The target is ubiquitin-like modifier-activating enzyme 5.

Target sequence: FISRLMALKRMGIVNNYEKIREMSVAVVGVGGVGSVTAEMLTRCGIGKLILFDYDKVELANMNRLFFQPHQAGLSKVDAAAATLQNINPDVAIDTYNYNITTVDNFQKFCDTISTGSLTGGPVDLVLSCVDNFEARMAINTACNELNQKWFESGV

Starting minibinder sequence: EEVTMTFRTPNAEELAEYAEEALEELSEGDDYEFDFPRVKGNRLMVTVTGPNAEQVASALMAALTAVANGEEEYLAEYMEAFLEAIEEDQ

Every structure and binding outcome here comes from computation, not measurement.

## Trial 1

Ser58→Met + Tyr78→Leu + Ala85→Val is flagged for a large predicted loss of affinity. In the starting design, Ser58 on helix 2 rests against the target's Val33 and Val36, while Tyr78 and Ala85 on helix 3 meet target Ile20 and Phe1. Methionine may crowd the valines, but the variant cannot be placed reliably, so the cause stays open. The starting design remains the current lead.

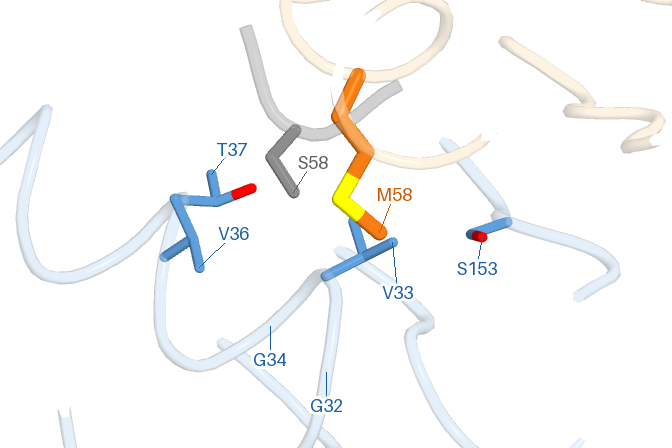
Ser58→Met overlaid on the earlier pose near target Val33, Val36 and Thr37, with the old side chain gray, the new one orange and target residues blue. Each close-up shows one of several predicted models, with close polar atoms joined by dashes; the discussion ignores those that don't recur across predictions.

## Trial 2

With Phe7→Ala + Phe82→Leu + Asp89→Asn, predicted binding deteriorates sharply. In the current lead, Phe7 on strand 1 contacts target Phe151, Phe82 covers target Met40 and Cys44, and Asp89 lies near the like-charged target Glu39. No dependable pose emerges. Removing two aromatic rings plausibly costs more than relieving the repulsion can return.

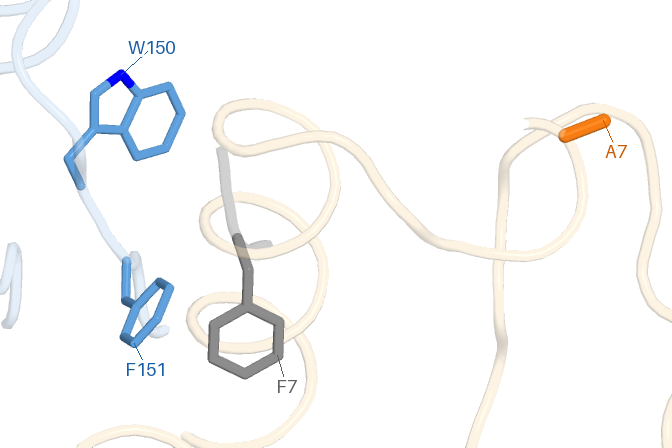
Phe7→Ala overlaid on the earlier pose, beside target Trp150 and Phe151.

## Trial 3

The Ala85→Glu + Glu88→Ala replacements are predicted to enhance affinity. On helix 3, position 85 leaves target Phe1 to lie against target Met40 and Arg43, forming a salt bridge with the arginine. Binder Asn69 also gains contact with target Met23. Position 88 has no steady partner before or after, so Glu85 is the likelier contributor, though it is not tested alone. Both replacements pass into the current lead.

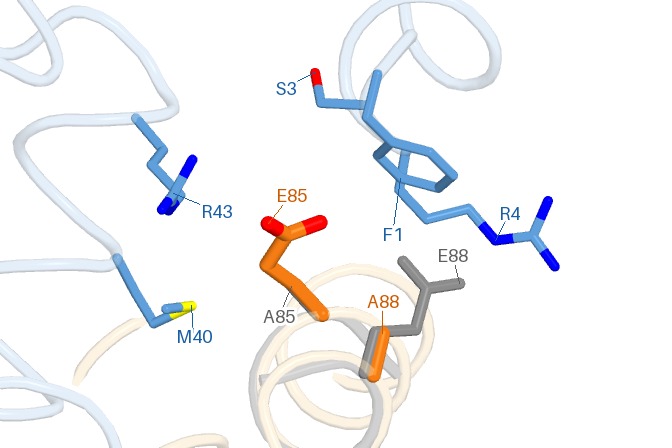
Ala85→Glu + Glu88→Ala, with target Phe1, Arg4, Met40 and Arg43.

## Trial 4

On this prediction, Gln55→Glu + Ser58→Gly + Gly70→Asn would make binding weaker. Position 55 on helix 2, previously unpartnered, forms a salt bridge with target Arg4 and a hydrogen bond to the target's Phe1 backbone. Gly58 trades packing against target Val36 for a backbone hydrogen bond to target Thr37, and loop residue Asn70 grazes target Lys19.

The binder shifts, however: its Arg8 loses a backbone hydrogen bond with target Trp150, and its Ala62 leaves target Met40. The new polar contacts apparently fail to repay that displacement.

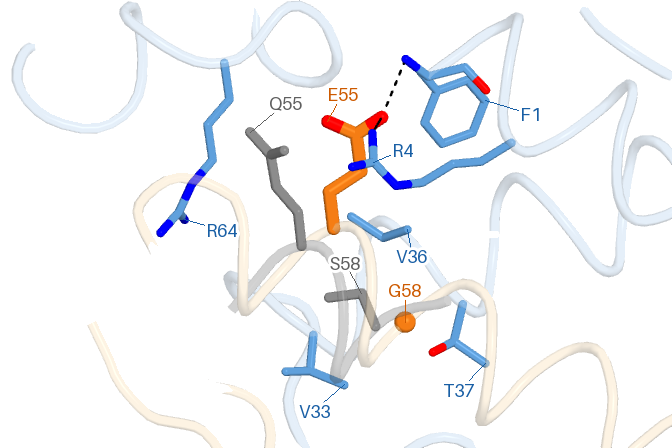
Ser58→Gly + Gln55→Glu, with target Phe1, Arg4, Val36 and Thr37.

## Trial 5

Against the current lead, Glu2→Arg + Glu54→Arg + Leu64→Asn loses heavily on predicted affinity. Beforehand, binder Glu2 only brushes target Val155, while on helix 2 Glu54 meets target Gly32 and Val33, and Leu64 meets target Phe151. The variant finds no credible pose. Reversed charge at 54 and a polar amide beside an aromatic ring are both possible causes.

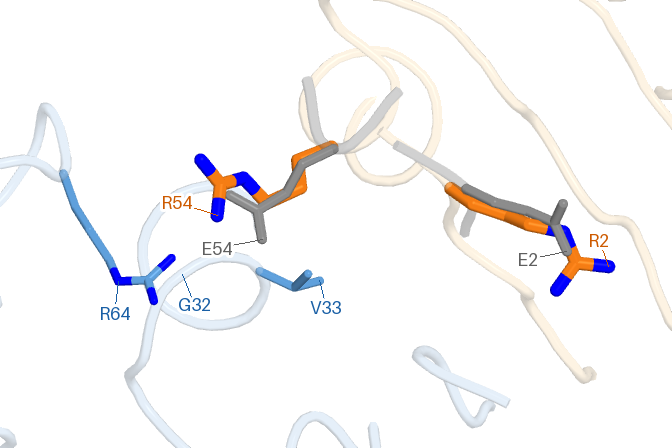
Glu54→Arg + Glu2→Arg, with target Gly32, Val33 and Arg64.

## Trial 6

Carrying Glu77→Asp + Ala81→Ile + Glu84→Gln, the binder is essentially unchanged in predicted binding. Along helix 3, Asp77 keeps the contact with target Ile13, Ile81 only skims the target Arg4 that alanine rested against, and Gln84 gives up a salt bridge to that arginine. The bridge from binder Glu85 to target Arg43 also disappears. New backbone hydrogen bonds from binder Ala66 and Ala68 to target Asn16 and Lys149 may compensate. The current lead is retained.

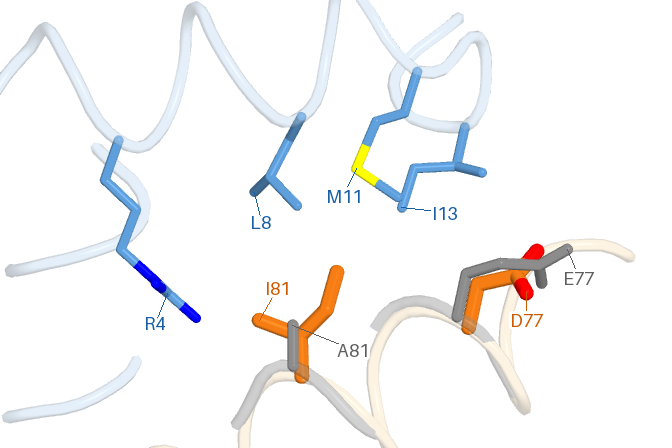
Ala81→Ile + Glu77→Asp, with target Arg4, Leu8 and Ile13.

## Trial 7

Ser58→Tyr + Asp89→Ile points to a steep drop in computed affinity. Tyr58 reaches target Val33 as well as Val36, and Ile89 keeps contact with target Leu65 while removing the charge near target Glu39. Yet helix 2 loses contacts elsewhere: Glu54 with target Val33, Met61 with target Glu152, and Thr65 with target Val25. The bulky ring may keep the helix from seating closely.

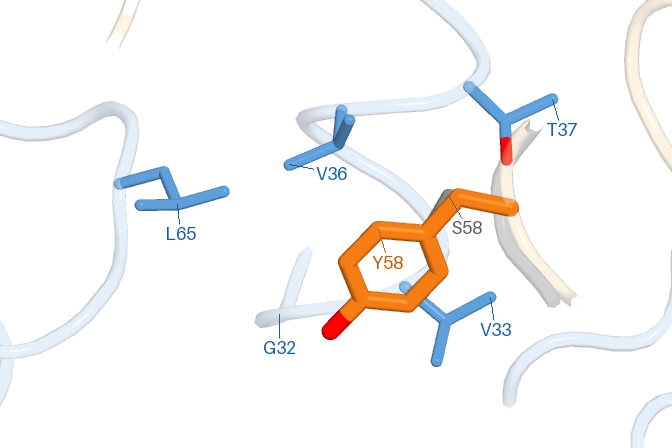
Ser58→Tyr among target Gly32, Val33, Val36 and Thr37.

## Trial 8

For Arg8→Phe + Ala62→Glu + Glu84→Lys, the takeaway is that modelled binding deteriorates greatly. In the current lead, Arg8 on strand 1 pairs with target Trp150, Ala62 sits against target Thr37 and Met40, and Glu84 bridges to target Arg4. The variant has no trustworthy pose. Glu62 may force a charge into a tight site, while Lys84 would face another positive group.

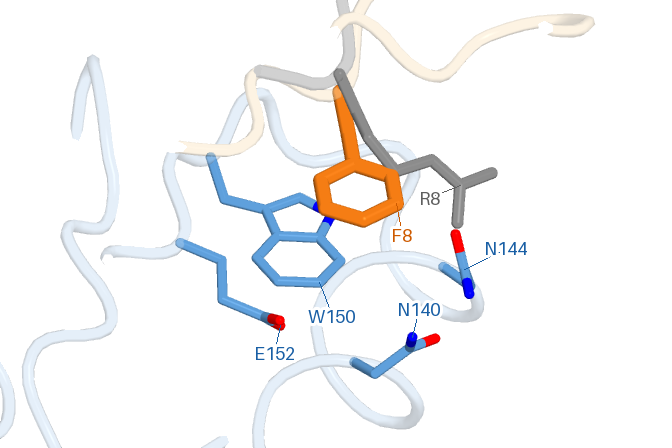
Arg8→Phe, with target Asn144, Trp150 and Glu152.

## Trial 9

The Glu71→Ile + Glu84→Lys replacements are expected to reduce affinity severely. Both remove salt bridges, one from binder loop residue Glu71 to target Lys19 and one from binder Glu84 to target Arg4, and no reliable complex results. Since neutral Gln84 is tolerated in trial 6, charge reversal or the loop change seems a better explanation than the missing Arg4 bridge alone.

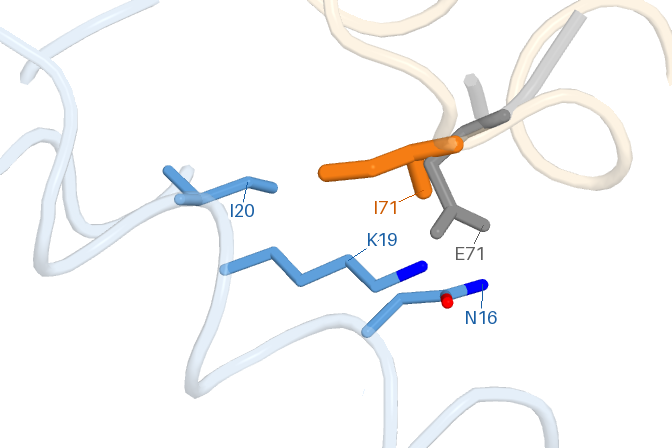
Glu71→Ile beside target Asn16, Lys19 and Ile20.

## Trial 10

As modelled, Glu2→Gln + Phe82→Ile + Asp89→Leu would make binding much weaker. Binder position 2 stays marginal. On helix 3, Ile82 retains target Met40 but no longer reaches target Cys44, and Leu89 loses target Leu65. Binder Met61, Thr65 and Tyr78 also shed contacts. A branched side chain may fill the site at 82 less well than a ring, although the effects are not separated.

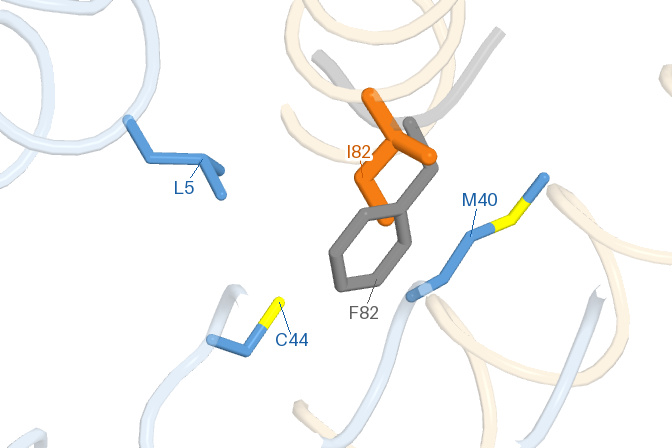
Phe82→Ile, with target Leu5, Met40 and Cys44.

## Trial 11

The Ser58→Ile + Ala68→Asp variant falls far behind the current lead on predicted affinity. Before replacement, binder Ser58 touches target Val36, and Ala68, farther along helix 2, lies just within reach of target Met23 and Lys149. The new contacts cannot be read with confidence. Crowding at 58 would fit trials 1 and 7, but Asp68 may contribute.

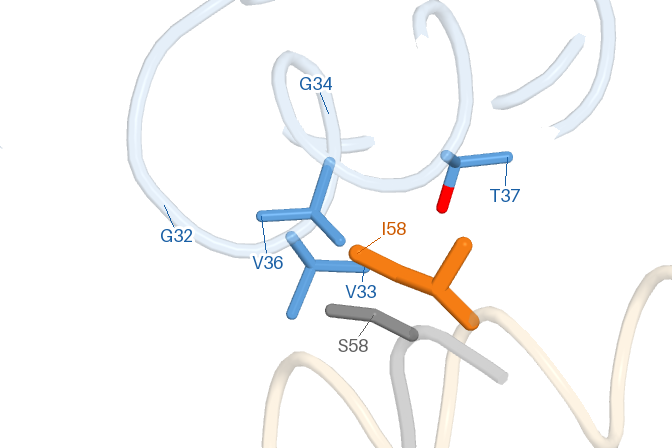
Ser58→Ile overlaid on the earlier pose, near target Val33, Val36 and Thr37.

## Trial 12

With Leu64→Gln + Ala68→Glu + Phe82→His, the binder is strongly impaired in predicted binding. Two hydrophobic binder residues turn polar: Leu64, which faces target Phe151, and Phe82, which faces target Met40 and Cys44. Lost nonpolar packing is a reasonable explanation, but without a dependable pose, the role of the new charge at 68 is unknown.

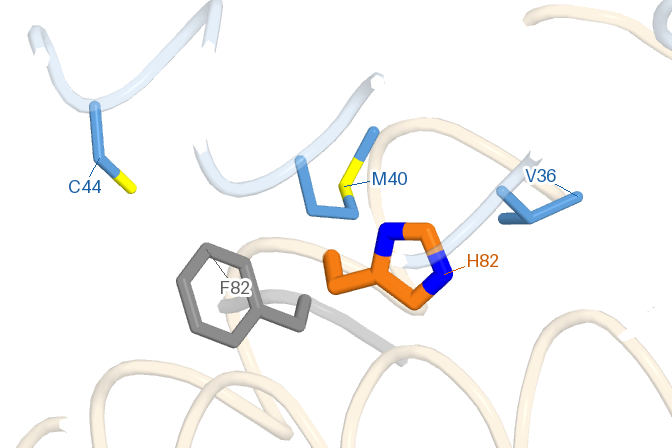
Phe82→His, with target Val36, Met40 and Cys44.

## Trial 13

Ala66→Ile + Ala68→Glu + Asp89→Asn registers a predicted gain in affinity. Both helix 2 alanines make only glancing contact beforehand. Now Ile66 settles against target Ile20 and Leu41, while Glu68 lies along target Phe151 and forms a salt bridge with target Lys149. On helix 3, Asn89 turns a like-charge encounter with target Glu39 into a hydrogen bond, and binder Glu54 gains a bridge to target Arg64.

These gains appear to outweigh the loss of binder Arg8's backbone bond to target Trp150 and of some packing by binder Leu64 and Thr65. All three replacements join the current lead. Asn89 and Glu68 also occur in the losing variants of trials 2 and 12, which suggests that their companions are responsible there.

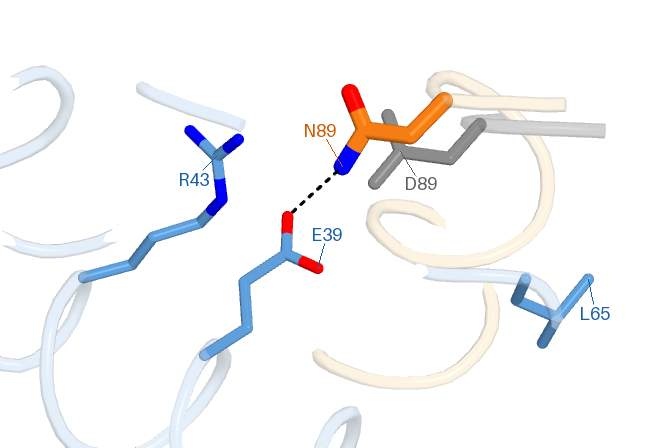
Asp89→Asn, with target Glu39, Arg43 and Leu65.

## Trial 14

With Gln55→Glu + Thr65→Val + Gly70→Asn, computed binding deteriorates markedly. Val65 on helix 2 keeps threonine's target partners, Leu41 and Leu125, and adds target Leu127 and Phe151. Binder Glu55 again engages target Phe1 and Arg4, while Asn70 only brushes the target. The pose shifts, separating binder Ala62, Glu71 and Glu77 from target Met40, Asn16 and Leu8, respectively. As in trial 4, local gains seem to come at the expense of overall fit.

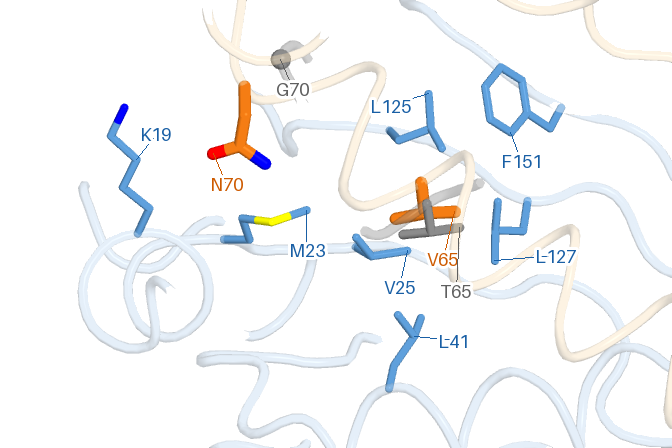
Thr65→Val + Gly70→Asn, with target Lys19, Met23, Leu41, Leu125 and Phe151.

## Trial 15

The Gln55→Glu + Gly70→Asn pair is predicted to reduce affinity greatly. Neither position has a steady partner in the current lead. Glu55 now bridges to target Arg4 and Asn70 meets target Lys19, but the binder shifts, and its Glu71, Tyr74 and Glu77 lose target Asn16, Ile13 and Leu8. The pair is thus enough to produce a loss without Val65. Glu55 may pull the binder out of register, though its effect cannot be separated from that of Asn70.

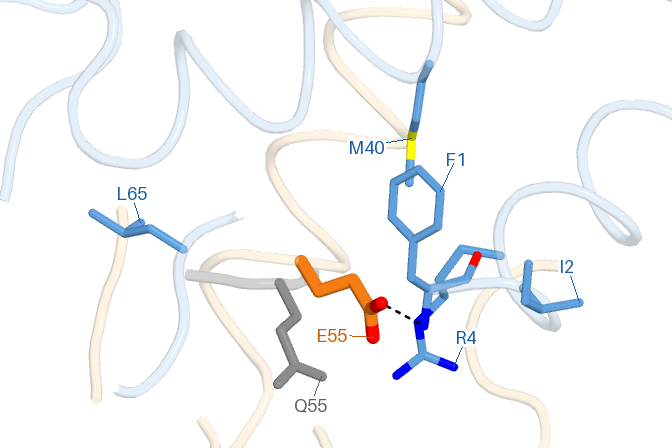
Gln55→Glu, with target Phe1, Ile2 and Arg4.

## The resulting design

The best design is that of trial 13, carrying Ala66→Ile + Ala68→Glu + Ala85→Glu + Glu88→Ala + Asp89→Asn. Its interface is modelled with confidence, and its predicted binding is far better than that of the starting design.

Final sequence: EEVTMTFRTPNAEELAEYAEEALEELSEGDDYEFDFPRVKGNRLMVTVTGPNAEQVASALMAALTIVENGEEEYLAEYMEAFLEEIEANQ

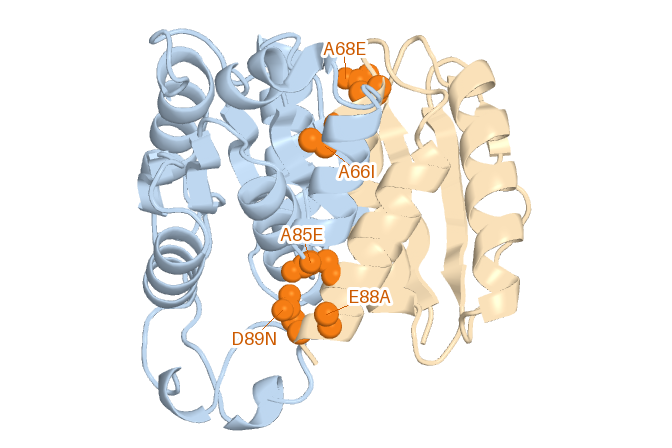
The final complex, with the target pale blue, the binder pale orange and the replaced side chains as orange spheres.

## What the target asks of a binder

The predictions favor a paired strand beside two closely seated helices. Binder Thr4 and Thr6 make backbone hydrogen bonds with target Gly154 and Glu152, and binder Phe7 meets target Phe151. On helix 2, Met61, Thr65 and Ile66 cover a largely nonpolar target surface that includes Ile20, Leu41, Leu125 and Leu127, while Ser58 and Ala62 stay small. On helix 3, aromatic Phe82 and aliphatic Ile86 cover target Met40.

Around this core, the favored side chains complement the target's charges: binder glutamates at 54, 68 and 85 for target Arg64, Lys149 and Arg43, others at 80 and 84 for target Arg4, and a neutral amide at 89 for target Glu39.

The predictions disfavor binder variants with bulk at 58, charge at 62, polar residues at 64, positive charge at 54 or 84, or loss of phenylalanine at 7 or 82. They also disfavor Gln55→Glu + Gly70→Asn, whose new salt bridge comes with a displaced interface. Because the replacements are all tested in groups, each single-position preference remains an inference.